Side-chain choices for a nanobody against a Hymenobacter LytTR family regulator

A phenylalanine sitting beside an aspartate in a loop is the landmark of this site on a LytTR family transcriptional regulator from Hymenobacter. Structures and binding effects here are all computed predictions, and they may be mistaken.

Target sequence: MESILLIAEKAALLPAFKESIQKVFPCGVITDQPGLTGFAVQIKGANRLYVDYYGTSLSVILGWTEDELALIAHHFPAGFHLYNIHYRSLETIKKVIIEVAASQKILIDNDFGTFLTANSFVSMLMRNPHWDWRNDNPRV

Starting nanobody: DVQLVESGGGLVQPGGSLRLSCAASESSFSLRTMAWYRQGPGEQRELVAVISSQRVKNYADSVKGRFTISRDNAKNMVYLLMSNLRPEDTAVYYCNRRLGFPWGQGTQVTVSS

Numbering runs sequentially along each chain, with no antibody scheme. That phenylalanine is target F112, and the binder's CDR1 lies against it. CDR2 follows the target loop from I61 to T65, while CDR3 reaches the neighboring strands. Each variant is built on the running best and compared with it, and replacements always refer to the binder.

S28R replaces a CDR1 serine that rests on target F112. It is predicted to favor binding and becomes the running best. The arginine lies against target N135 and hydrogen bonds to the backbone of R134 and N135. Its reach to this loop probably outweighs the contacts that binder V56 and F101 give up.

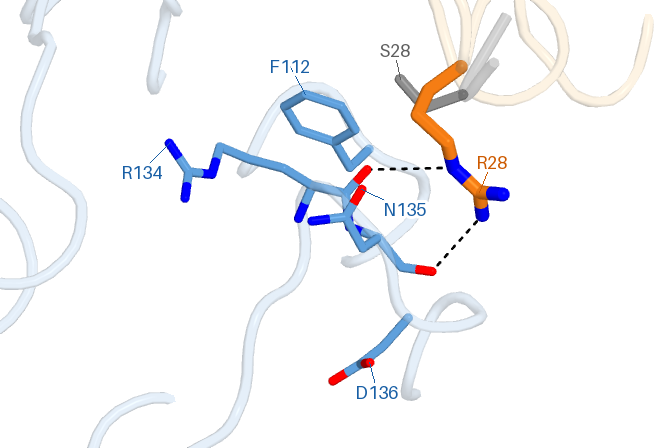
S28R near target F112, R134, N135 and D136, with the old side chain gray, the new one orange and target residues blue. The close-ups each come from a single predicted structure, whose polar contacts are dashed; the text counts only contacts that most of the models share.

L31F enlarges a CDR1 leucine that now touches target P138. This variant is modelled to bind more loosely and is dropped. The ring meets target F112, N137 and P138, so the extra contacts bring no benefit, and they leave the loss unexplained.

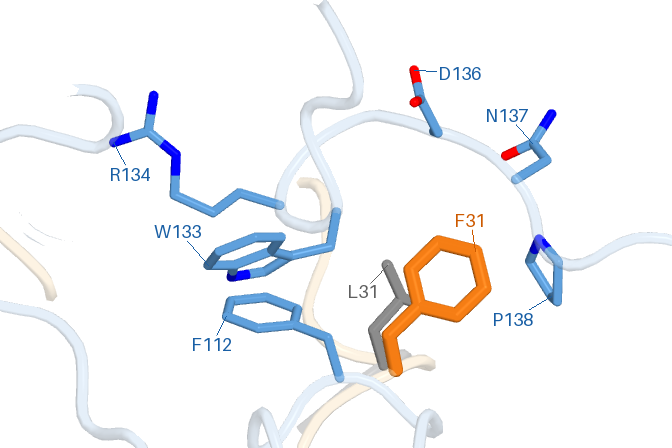
L31F among target F112, N137 and P138.

S52T adds a methyl group to a CDR2 serine lying against target G63. The mutation severely compromises predicted affinity and is discarded. No reliable pose emerges, perhaps because a branched side chain fits poorly so near the target backbone.

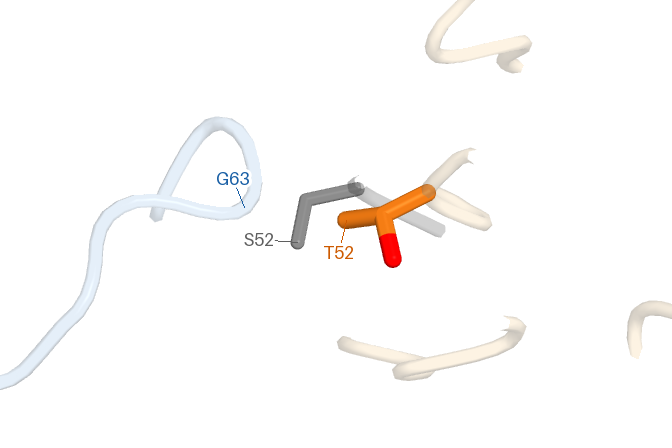
S52T beside target G63.

G100S puts a side chain on a CDR3 glycine that grazes target H86. Predicted binding is about the same, and the running best stands. The serine only brushes target S3, H86 and D111. Binder R32 and S52 gain hydrogen bonds while L99 loses packing, which may amount to an even trade.

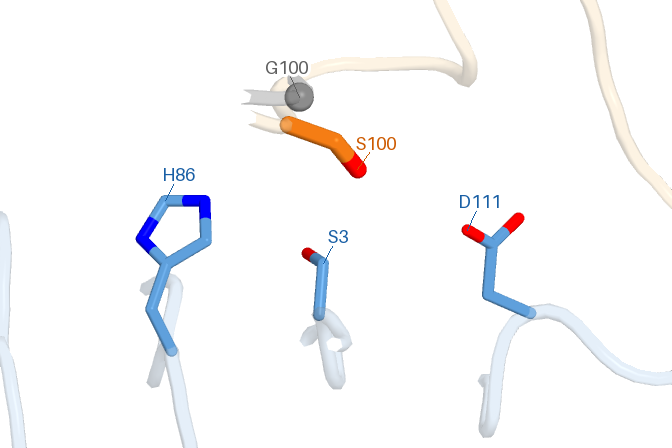
G100S near target S3, H86 and D111.

R98F replaces a CDR3 arginine that lies against target L5 and L62, hydrogen bonds to the L62 backbone, and forms salt bridges with D109 and D111. It strongly disfavors binding in the prediction and is rejected. The complex cannot be modelled with confidence. Phenylalanine could supply packing, but presumably leaves both aspartates without their positive partner.

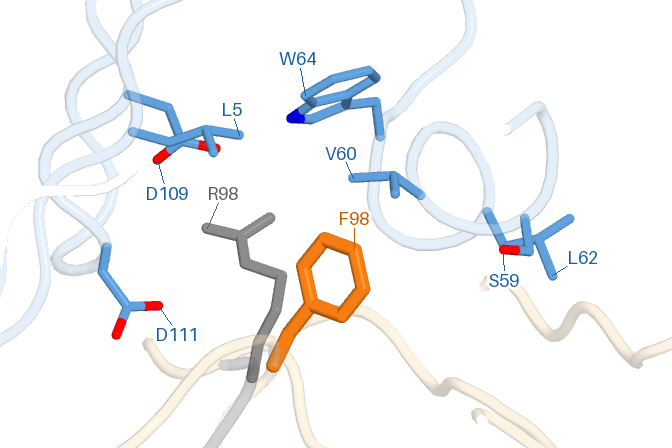
R98F with target L5, L62, D109 and D111.

V56N makes a polar residue of the CDR2 valine covering target G63 and T65. The variant is expected to bind less tightly, so valine stays. Asparagine hydrogen bonds to the backbone of target W64, which apparently does not repay the lost nonpolar packing. CDR1 also sheds contacts.

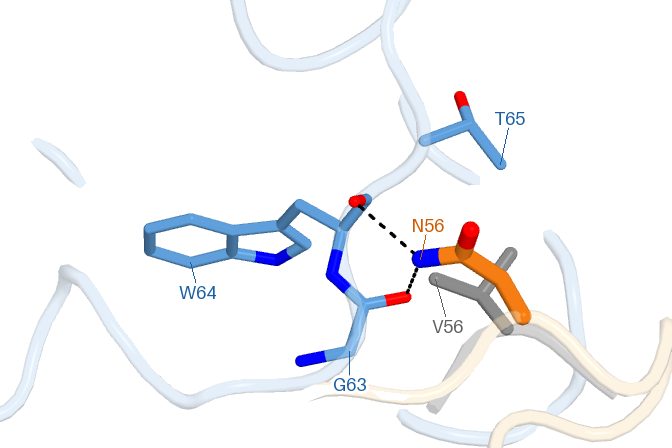
V56N along target G63, W64 and T65.

V50N/V56W changes two CDR2 valines, the first touching target I61 and L62, the second G63 and T65. The pair sharply reduces computed affinity and is set aside. There is no trustworthy pose to inspect. Polarity at 50, bulk at 56, or both could be responsible.

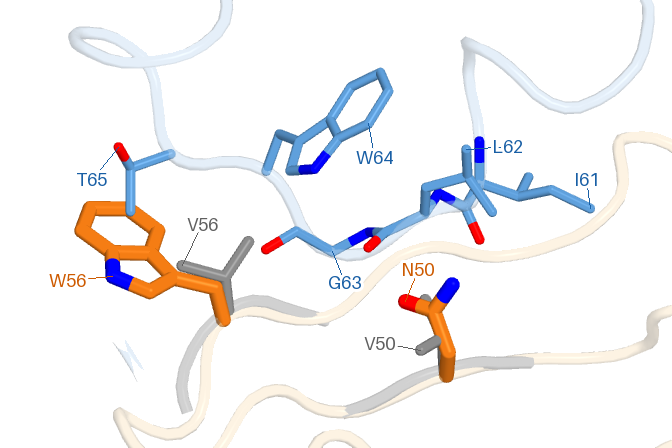
V50N/V56W laid onto the earlier design's pose, by target residues I61 to T65.

S27V alters a CDR1 serine with no stable target contact. Predicted binding is enhanced, and this becomes the running best. The valine has no stable contact either, although binder F101 regains target H86. An indirect effect on loop shape is possible, but the contacts do not establish a cause.

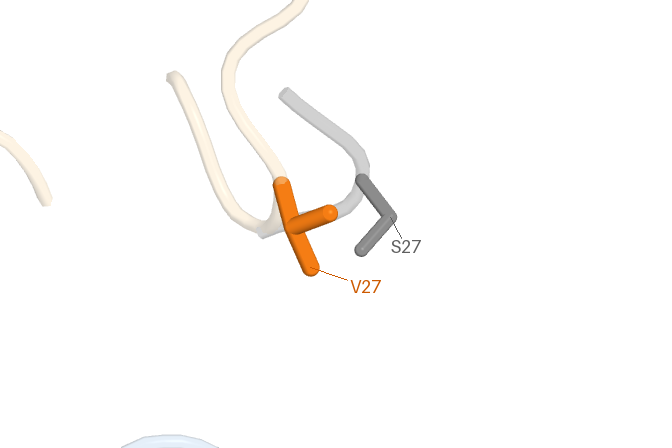
S27V, with no target residue close enough to draw.

Q54D/Y59W changes a CDR2 glutamine that skims target T65 and a tyrosine with no lasting target contact. Together they are predicted to disfavor binding heavily, and neither is kept. Neither new residue holds on to the target, and binder S52 and V56 both lose target G63. The CDR2 fit seems disturbed, though the blame cannot be divided.

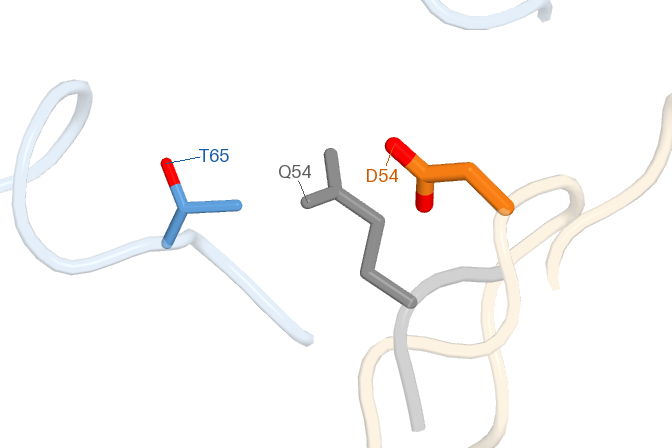
Q54D near target T65.

R32Y/R98Y replaces two arginines. Binder R32, in CDR1, pairs with target E2 and D111, hydrogen bonds to the D111 backbone and leans on F112, while R98 engages target L5, L62, D109 and D111. The variant is modelled to bind far more loosely and is dropped. No convincing pose results, plausibly because neutral tyrosines cannot balance this acidic cluster.

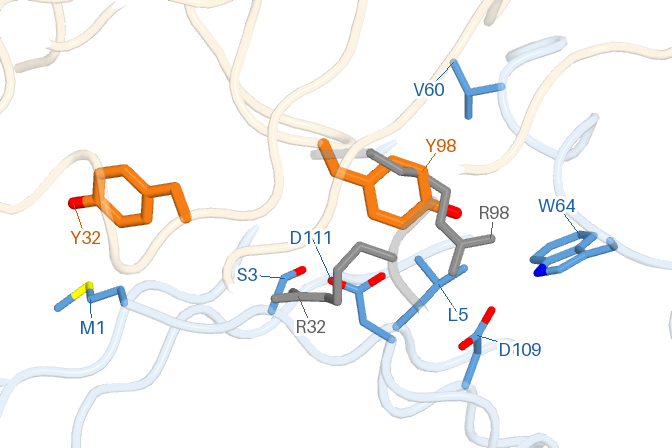
R32Y/R98Y near target M1, L5, D109 and D111.

S52T comes up again, now with V27 present and the serine still against target G63. The mutation greatly lowers predicted affinity, so serine stays. This time there is a pose, in which threonine hardly reaches G63 and binder R28 loses backbone hydrogen bonds to target N135 and D136. Both results suggest that this close approach suits the smaller residue.

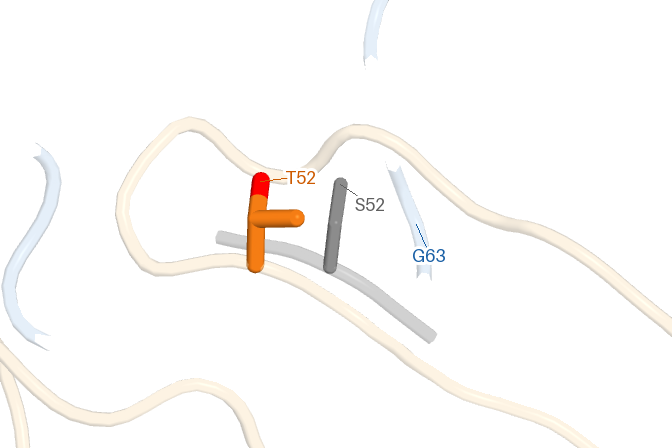
S52T next to target G63 in the V27 background.

R98S/L99F removes the arginine that bridges target D109 and D111 and enlarges its CDR3 neighbor. That leucine nestles against target L5, Y54 and N84, with its backbone hydrogen bonded to S3 and H86. Computed binding is greatly diminished, and the pair is discarded. The pose is too uncertain to read. Losing the arginine could be enough, so phenylalanine at 99 cannot be judged separately.

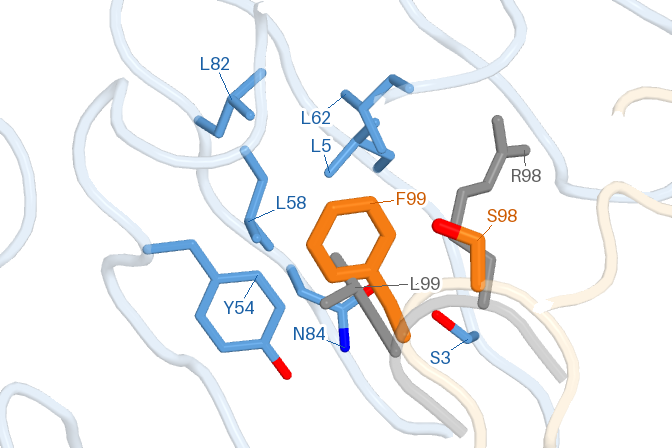
R98S/L99F near target L5, Y54, L62 and N84.

R32S shortens the arginine that holds target E2, D111 and F112. It is predicted to weigh heavily against binding and is rejected. Serine only grazes D111 and F112, both salt bridges vanish, and binder R28 loses its hold on target N135 and D136. The position appears to need reach and positive charge.

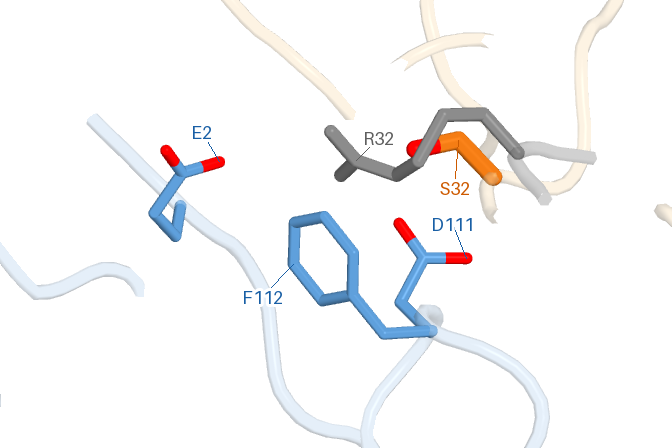
R32S with target E2, D111 and F112.

F101G strips away a CDR3 ring that rests on target M1 and H86. The variant is expected to bind much more weakly and is not kept. Glycine makes no sustained contact, so the likely cost is lost hydrophobic cover, perhaps along with a floppier loop.

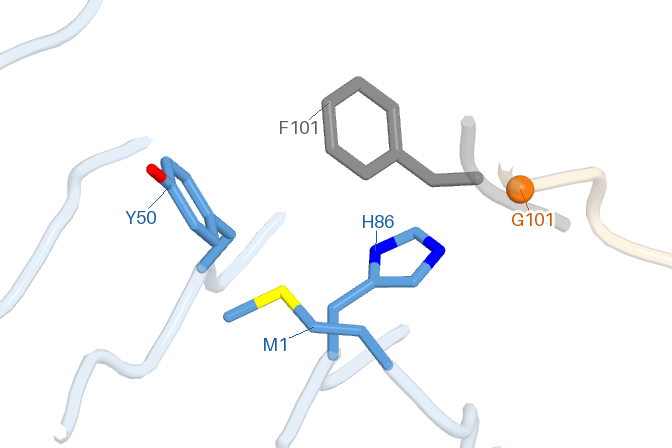
F101G by target M1, Y50 and H86.

V50T/N58Y changes the CDR2 valine on target L62 and an asparagine that touches target I61 and hydrogen bonds to the G63 backbone. The pair badly compromises modelled affinity and is dropped. No dependable pose is found. A hydroxyl against leucine or a ring in place of the amide might be at fault, but neither is tested alone.

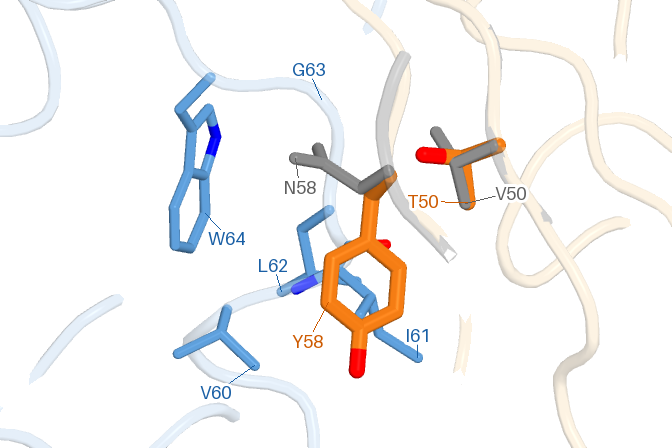
V50T/N58Y laid onto the earlier design's pose, by target I61, L62 and G63.

E26I replaces a CDR1 glutamate that sits close to another negative charge, target E2. Predicted binding improves, giving a new running best. Isoleucine makes no persistent contact, so relief of charge repulsion is the likely reason. Binder R28 also rearranges, gaining packing on target F112 and R134 and exchanging backbone partners.

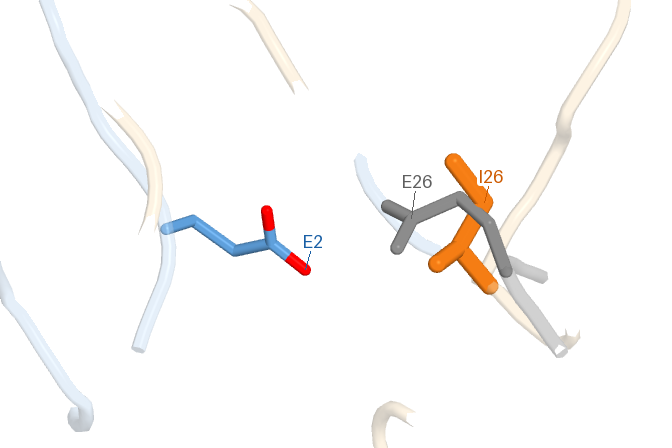
E26I near target E2.

S53L/F101I changes a CDR2 serine with no regular target contact and the phenylalanine that now touches target M1, Y50 and H86. The combination is predicted to favor binding and is carried forward. Leucine reaches target G113, isoleucine keeps M1 and H86, and binder V27 settles on target F112. The added packing may explain the gain, but neither replacement can claim it alone.

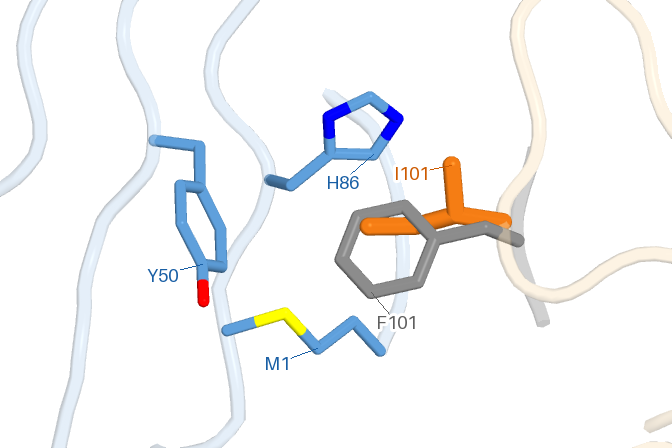
F101I with target M1, Y50 and H86.

The best design overall is therefore E26I/S27V/S28R/S53L/F101I. It has a confidently modelled interface and is predicted to bind far better than the starting nanobody.

Final nanobody: DVQLVESGGGLVQPGGSLRLSCAASIVRFSLRTMAWYRQGPGEQRELVAVISLQRVKNYADSVKGRFTISRDNAKNMVYLLMSNLRPEDTAVYYCNRRLGIPWGQGTQVTVSS

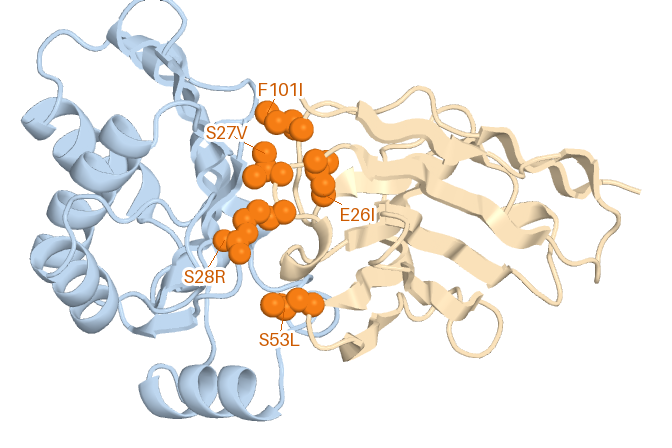
The final complex, with the target pale blue, the binder pale orange and side chains that differ from the start as orange spheres.

For this target, the predictions favor arginines at binder positions 32 and 98, facing the acidic cluster of target E2, D109 and D111. Binder R97 also pairs with E2, though it is never varied. A further arginine at 28 reaches the target loop from R134 to D136, and an uncharged residue at 26 is preferred to glutamate.

Around those charges, the models favor moderate hydrophobic side chains: binder V27 and L31 by target F112, V56 over target G63 and T65, and isoleucine or phenylalanine at 101 over target M1 and H86. Binder L53 is supported only together with I101, and V50, N58 and L99 are worth retaining on the evidence of paired replacements. Serine suits position 52, and position 100 accepts glycine or serine. The predictions argue against removing either tested arginine from the acidic cluster, and against phenylalanine at 31, threonine at 52, asparagine at 56 or glycine at 101.